# Shaping a minibinder for a WXG100 protein

A tryptophan sits on one of the target's helices, with two arginines just before it: a broad aromatic ring beside a patch of positive charge. The target is a WXG100 family type VII secretion target from Mycobacteroides abscessus, and the binder is a 72-residue minibinder with two helices.

Target sequence: MKISQVRGWHLSDLTDTATGLRNGAAQLDEHALTVINGMDGVSTNWEGEARDAYAVKVKDHGEEFFQRKQRWNNAAAVLDKGAQQMGLLRDELLKRVDDPAVQQMFNITDDGGVTLKPEYQATRGIVNTCGSACFRRPPFQLIRSVPSPPTG

Starting binder: MTLTQMIKQVKALIKAIEEVQKDFEKDKKKKGKKGKKKEIKIIKKFEFILKQAKFPLKVLLKILKKLKKKLN

The two are predicted to dock like this:
């Protein structure tokens, strides 16, 4: 994956899935109530071991639905928080990559590679003819979100 | 936010996703045999979305480590 792919993140898929999980969790509550209410209607008309075995199964299904509801709601919360956090991380990455001061001094490849531009490589290695010009390059602007003006 | 803080948050988010994947293994096994069709579809979509989120986060982590190494 490349920086350009990070720019194109579709975080709505995460939040849409979270909504689907919450809606599914709400349907689990409705299904549990339907099963319990159906048992009450049937249990008033029959007795014995078969009724008792069915009542145990109804209780087990209700507990299973409740546990699944809790897992699905928790997963939905993780997806919503995750979408928010991924958006913030994307914005922070792009703020650094798209910083004009950074782009002026460095080539940043789409895979995250960082190289110093050729015009700044020469000032680092050879200084015969650029003694005063070397004092004008902007230091320390690459790692800060607040631009610092070059000092003479 | 510093690059070190971003790396820490990416790692924490990957861990949170992995914990949710572990919790859902119970639902996957049970519903893979006799579950309701609608519940299986939701579980399968959720599983796909978690994989689609975790991969970009791992690559973001690699990009952030490269940037931290070169811009420090």
């Amino acid at each position: 994956m490349k920086i350009s792919q990070v720019r194109g993140w579709h975080l709505s898929d995460l939040t849409d899935t979270a909504t689907g999980l919450r809606n599914g969790a709400a349907q689990l509550d409705e299904h549990a109530l339907t099963v319990i209410n159906g048992m009450d209607g049937v249990s008033t008309n029959w007795e014995g071991e078969a009724r008792d075995a069915y009542a145990v199964k109804v209780k087990d299904h209700g507990e299973e639905f409740f546990q699944r509801k809790q897992r699905w709601n928790n997963a939905a919360a993780v997806l919503d928080k995750g979408a928010q956090q991924m958006g913030l991380l994307r914005d922070e990455l792009l703020k650094r990559v798209d910083d004009p001061a950074v782009q002026q001094m460095f080539n940043i490849t789409d895979d995250g590679g960082v190289t110093l531009k050729p015009e700044y490589q020469a000032t680092r290695g050879i200084v015969n003819t650029c003694g005063s010009a070397c004092f004008r390059r902007p230091p320390f602007q690459l790692i800060r979100s607040v631009p610092s003006p070059p000092t003479g | 936010m510093t690059l070190t803080q971003m790396i820490k948050q990416v790692k924490a988010l990957i861990k949170a996703i992995e914990e949710v994947q572990k919790d859902f293994e119970k639902d996957k096994k049970k519903k893979g045999k006799k579950g309701k069709k609608k519940e299986i579809k939701i579980i399968k979509k959720f599983e796909f979305i978690l994989k689609q989120a975790k991969f970009p986060l791992k690559v973001l982590l690699k990009i952030l480590k490269k940037l931290k190494k070169k811009l420090n």

All structures and binding effects here are computed, and none is measured. Every mutation is in the binder, and each variant is built on the best design so far and compared with it.

## L13->F and F46->W

Problem: True or false: compared with the starting design, L13->F with F46->W changes predicted binding very little.

Solution: False; predicted binding improves. On the binder's first helix, L13 touches the target's Q85, whereas F13 lies against L14, G82 and M86. On the second helix, W46 keeps the target's T17 and L21 but trades A75 and L79 for G20 and W72. Both new rings meet a glycine, whose lack of a side chain may leave them room. The credit cannot be divided, and both mutations carry forward.

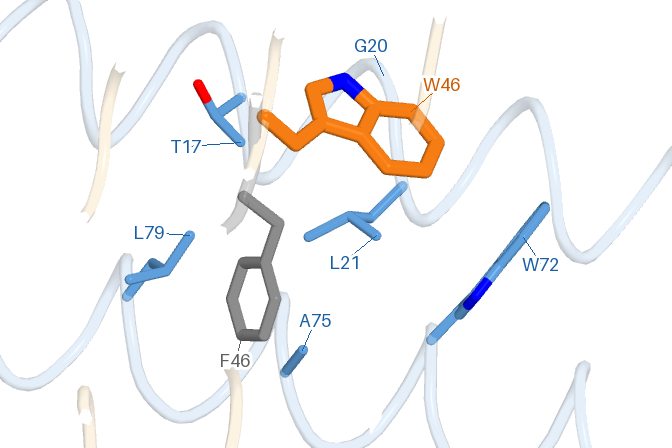
F46->W with the target's T17, G20, L21 and W72, showing the old side chain in gray, the new one in orange and target residues in blue. Dashes in these pictures mark polar contacts in a single prediction; the text goes by what most predictions agree on, which may be fewer bonds.

## V59->F and L67->F

Problem: How would binding shift if the binder took on V59->F and L67->F?

Solution: It would probably strengthen. Both sit late in the second helix. V59 reaches only the target's M1, while F59 adds K2, I3, V6 and D111. L67 merely grazes a hydrophobic cluster, while F67 settles against the target's L93, V97, I108 and V114. The larger rings seem to fill space that the smaller side chains leave empty, and both are kept.

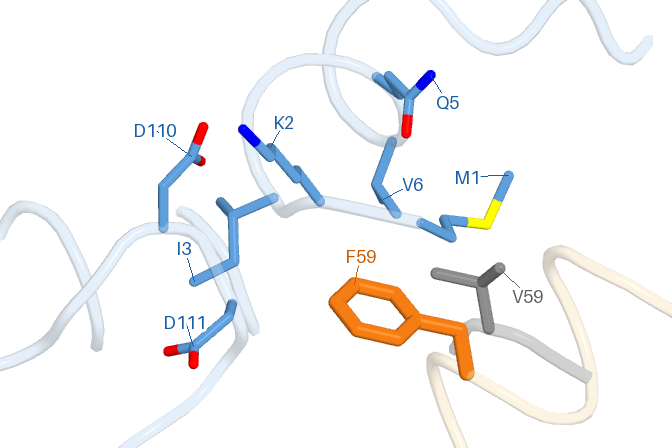
V59->F beside the target's M1, K2, I3, V6 and D111.

## M6->E and F13->Y

Problem: Is predicted binding diminished in the variant with M6->E and F13->Y?

Solution: Yes, greatly. In the first helix, M6 lies against the target's L89 and E92; E6 keeps L89 and forms a salt bridge with R96. Y13 retains most of phenylalanine's neighbours and hydrogen-bonds to the backbone of the target's L79. These new bonds may not repay the cost of moving polar groups out of water into greasy surroundings. Neither mutation is kept.

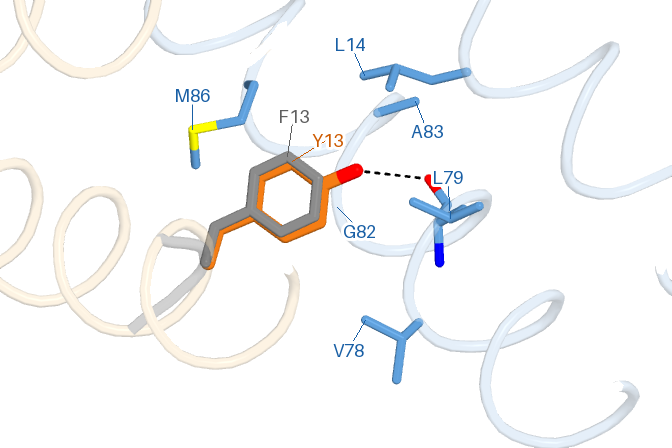
F13->Y among the target's L14, V78, L79, G82 and M86.

## F13->L and L57->Y

Problem: Describe the predicted binding consequence of F13->L with L57->Y.

Solution: Decline, and a steep one. Returning to leucine at binder position 13 gives up the target's L14, V78, L79 and M86, leaving G82 and adding Q85. In the second helix, L57 touches the target's W9 and M86; Y57 loses W9 and hydrogen-bonds to the backbone of G82 and A83. Lost hydrophobic packing at either position could explain the fall, and the variant is dropped.

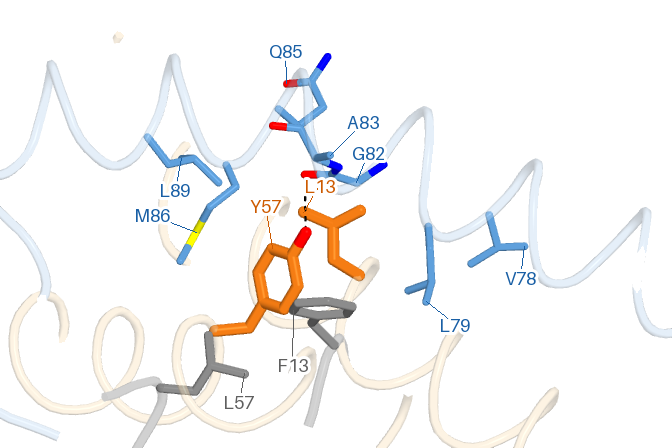
F13->L and L57->Y near the target's G82, A83, Q85 and M86.

## L3->I and L50->I

Problem: Were the binder to carry L3->I and L50->I, how would it fare against the best design so far?

Solution: Likely on par. Binder position 3, early in the first helix, still touches the target's R96, and position 50, in the second, still touches L79. Isoleucine matches leucine in size and greasiness, and the altered branching appears to matter little. The leucines stay.

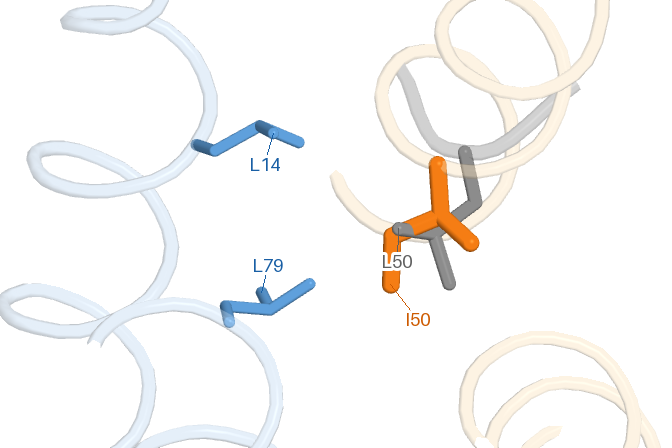
L50->I with the target's L14 and L79.

## K30->E and I49->T

Problem: Is K30->E with I49->T likely to strengthen binding?

Solution: No, it is probably neutral. In the binder's connecting loop, K30 forms a salt bridge with the target's E64, whereas E30 pairs with R68 and R71. With both charges nearby, reversing the sign may simply exchange partners. In the second helix, T49 touches the target's D13 just as I49 does. Neither mutation is adopted.

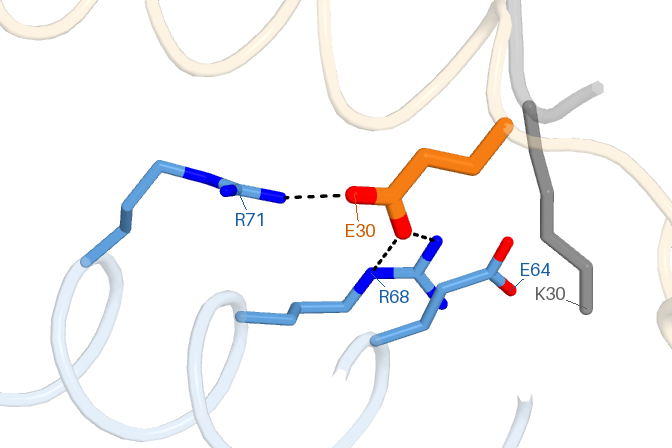
K30->E near the target's E64, R68 and R71.

## L57->M and L64->H

Problem: True or false: compared with the best design so far, L57->M with L64->H changes predicted binding very little.

Solution: False; predicted binding deteriorates sharply, and the binder sits differently on the target. M57 loses the target's W9 and M86 and only brushes L89. Further along the second helix, L64 lightly touches the target's L89 and L93, while H64 finds no lasting partner. A polar ring may disturb this hydrophobic face, but with the whole binder moved, cause and consequence are hard to separate. Both mutations are discarded.

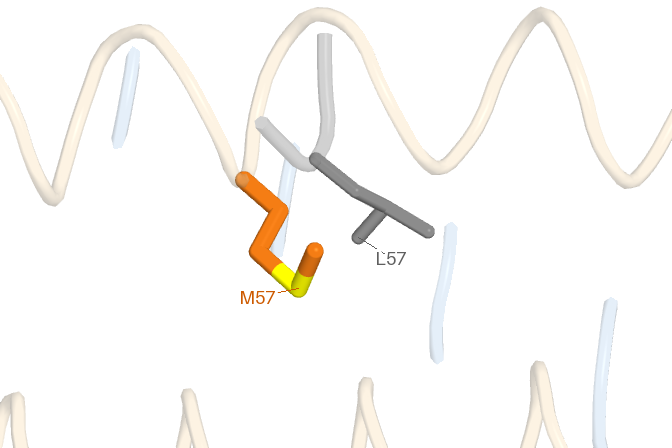
L57->M, with the old binder laid onto the new pose and no target residue close enough to draw.

## A16->D and F67->W

Problem: How would binding shift if the binder took on A16->D and F67->W?

Solution: It would probably not shift. In the first helix, D16 rests on the target's V78, which A16 scarcely reaches. W67 keeps the target's L93, V97 and V114, loses I108 and hydrogen-bonds to the backbone of G112. The cluster seems to accept either aromatic ring. A16 and F67 remain.

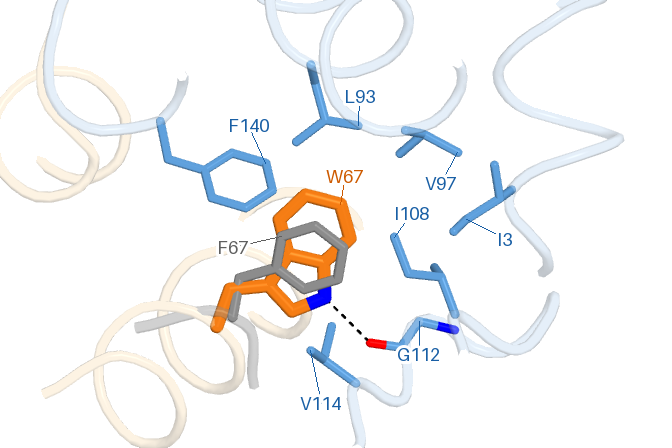
F67->W among the target's L93, V97, I108, G112 and V114.

## F24->Y and L57->A

Problem: Is predicted binding diminished in the variant with F24->Y and L57->A?

Solution: Yes, diminished. In the first helix, F24 lies against the target's L21, whereas Y24 holds no consistent contact. A57 loses the target's M86 and hardly reaches W9, presumably because a methyl group cannot span the space that leucine fills. Either loss could be responsible, and neither mutation is kept.

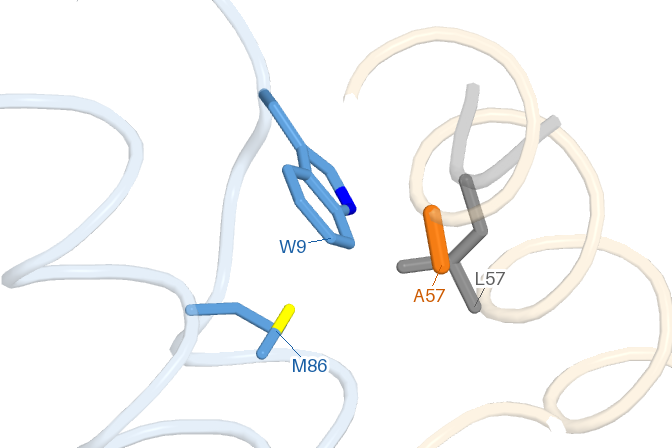
L57->A with the target's W9 and M86.

## L3->V and F24->P

Problem: Describe the predicted binding consequence of L3->V with F24->P.

Solution: Decline, by a wide margin. V3 preserves leucine's contact with the target's R96, but P24 loses L21 and gains nothing stable. Proline lacks the backbone hydrogen that a helix relies on, making it the likelier culprit, though it is not tested alone. The binder's F13 also loses the target's L14 and V78, so the disturbance may travel along the helix. The variant is set aside.

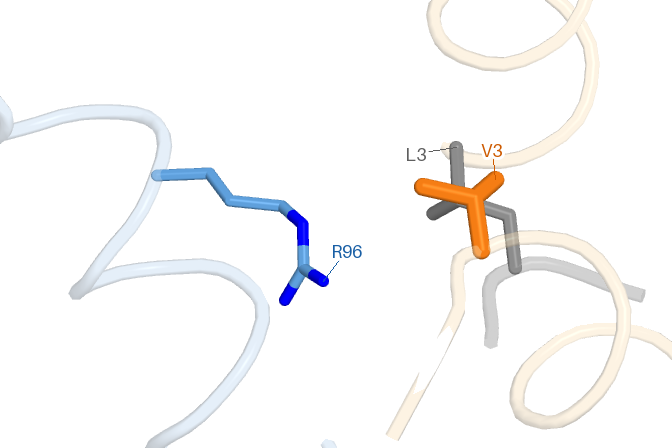
L3->V beside the target's R96.

## L57->W and F67->R

Problem: Were the binder to carry L57->W and F67->R, how would it fare against the best design so far?

Solution: Likely far worse, and it is modelled in a different position. W57 touches the target's L93 in place of W9 and M86. R67 leaves the hydrophobic cluster that holds F67 and only skims the target's F106. A charge is plausibly unwelcome in that cluster, and tryptophan may be too bulky at binder position 57, but the rearrangement obscures each one's share. Both are rejected.

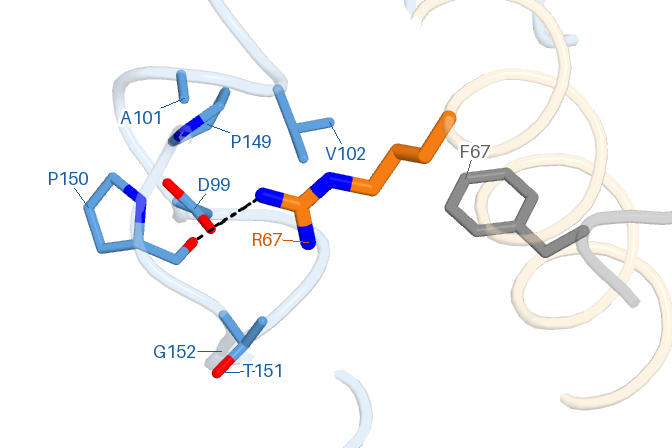
F67->R, with the old binder laid onto the new pose, near the target's D99, A101, V102 and P149 to G152.

## A53->N and K70->A

Problem: Is A53->N with K70->A likely to strengthen binding?

Solution: Yes, likely. Midway along the second helix, N53 keeps alanine's contact with the target's L14 and adds a hydrogen bond to W9. Near the helix's end, K70 touches the target's V114, whereas A70 meets F106 and T115. The binder's K66 now reaches V114, and its F67 gains V102. A short side chain may let this end sit closer, though the hydrogen bond could matter as much. Both mutations join the best design so far.

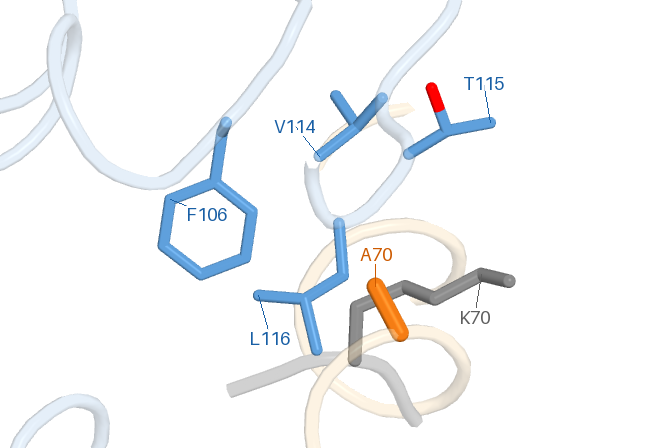
K70->A beside the target's F106, V114 and T115.

## F13->W and N53->L

Problem: True or false: compared with the best design so far, F13->W with N53->L changes predicted binding very little.

Solution: False; predicted binding deteriorates badly. W13 keeps the target's V78 and G82 but exchanges L14, L79 and M86 for the polar K81 and Q85, as though too large for phenylalanine's place. L53 loses both L14 and the hydrogen bond to W9, touching L79 instead. Adding hydrophobic bulk apparently does not guarantee a fit, and the variant is dropped.

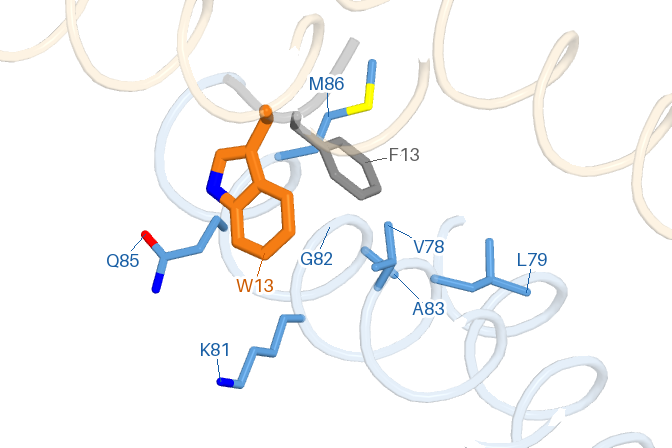
F13->W among the target's V78, K81, G82, Q85 and M86.

## K36->I and I49->V

Problem: How would binding shift if the binder took on K36->I and I49->V?

Solution: It would probably stay put. Early in the second helix, K36 lies near the like-charged R68 of the target, while I36 has no regular partner. V49 keeps the target's D13 and adds L14. Removing the repulsion brings no evident gain, perhaps because a flexible lysine can already turn away. Neither mutation carries forward.

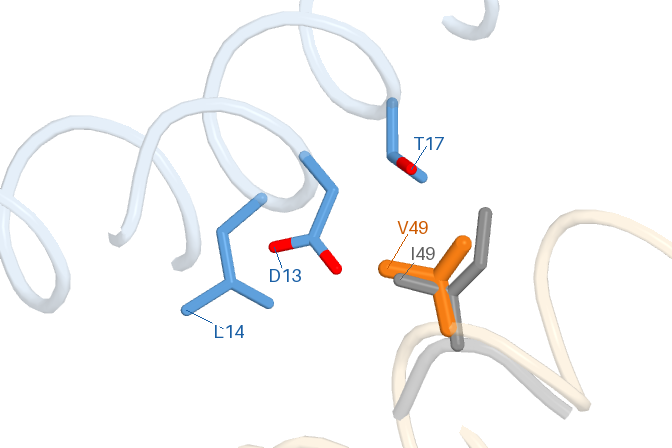
I49->V with the target's D13, L14 and T17.

## M1->R and N72->D

Problem: Is predicted binding diminished in the variant with M1->R and N72->D?

Solution: No, it is about the same. These are the binder's two ends. Its M1 hardly meets the target's E92, whereas R1 forms a salt bridge there and rests on L89. N72 grazes the target's R124, and D72 grazes R124 and N128. A salt bridge at a loose, exposed end probably earns little. The original ends stay.

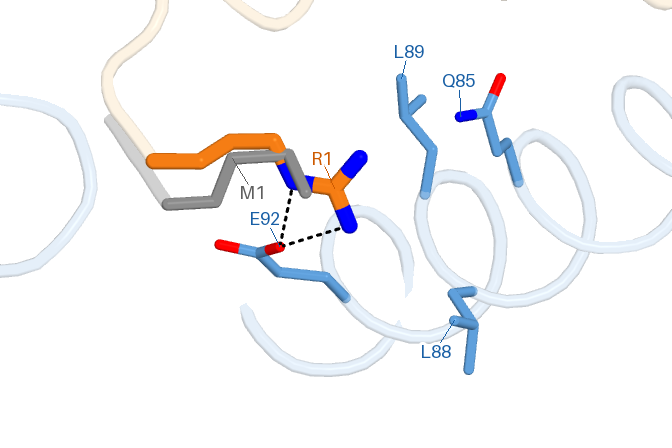
M1->R near the target's L89 and E92.

## A16->I and F55->I

Problem: Describe the predicted binding consequence of A16->I with F55->I.

Solution: None. I16 makes firmer contact than alanine with the target's V78, but the binder's F13 loses that same residue, so one contact may just replace another. In the second helix, I55 is as marginal against the target's M1 as F55. Neither mutation is adopted.

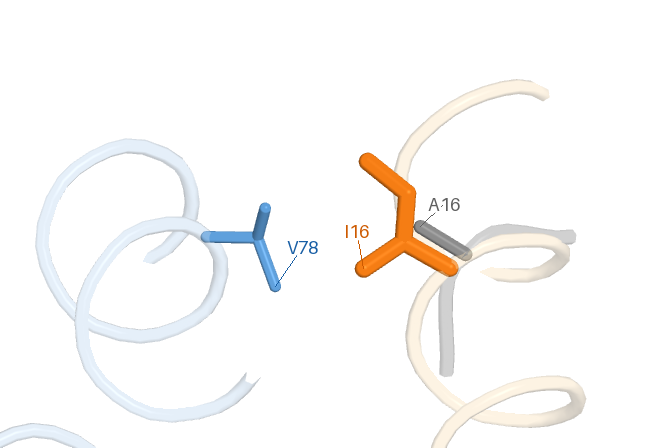
A16->I beside the target's V78.

## The resulting design

The best design overall carries L13->F, F46->W, A53->N, V59->F, L67->F and K70->A. It is predicted to bind far better than the starting design, and its interface is modelled with confidence.

Final binder: MTLTQMIKQVKAFIKAIEEVQKDFEKDKKKKGKKGKKKEIKIIKKWEFILKQNKFPLKFLLKILKKFKKALN

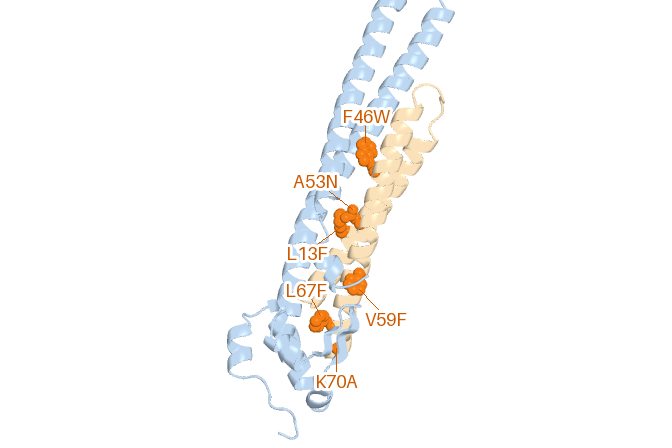
The whole final complex, with the target in pale blue, the binder in pale orange and side chains that differ from the start as orange spheres.

## What this target wants

The predictions favor aromatic rings fitted to hydrophobic patches. Binder position 13 does best with phenylalanine, against the target's L14, V78, L79, G82 and M86. Tryptophan at 46 covers the target's T17, G20, L21 and W72, and phenylalanine at 59 covers its first few residues. Position 67 takes phenylalanine or tryptophan against the cluster around the target's L93, V97 and V114.

Between these rings, the favored binder keeps M6 and L64 by the target's L93, F24 on L21, and L57 on W9 and M86. It pairs a small polar residue, N53, beside the target's W9 with a short one, A70, beside F106. The binder's D27 and E39 form salt bridges with the target's R68, although neither is varied. Binder positions 1, 16, 30, 36, 49, 55 and 72 appear tolerant.

The predictions disfavor replacing the binder's F13, F24 or L57, including with proline in the helix, and putting charged or polar groups at positions 6, 64 or 67. Since every mutation comes with a partner, these preferences remain inferences. On this target, a new hydrogen bond or salt bridge looks most useful when it leaves the hydrophobic packing intact.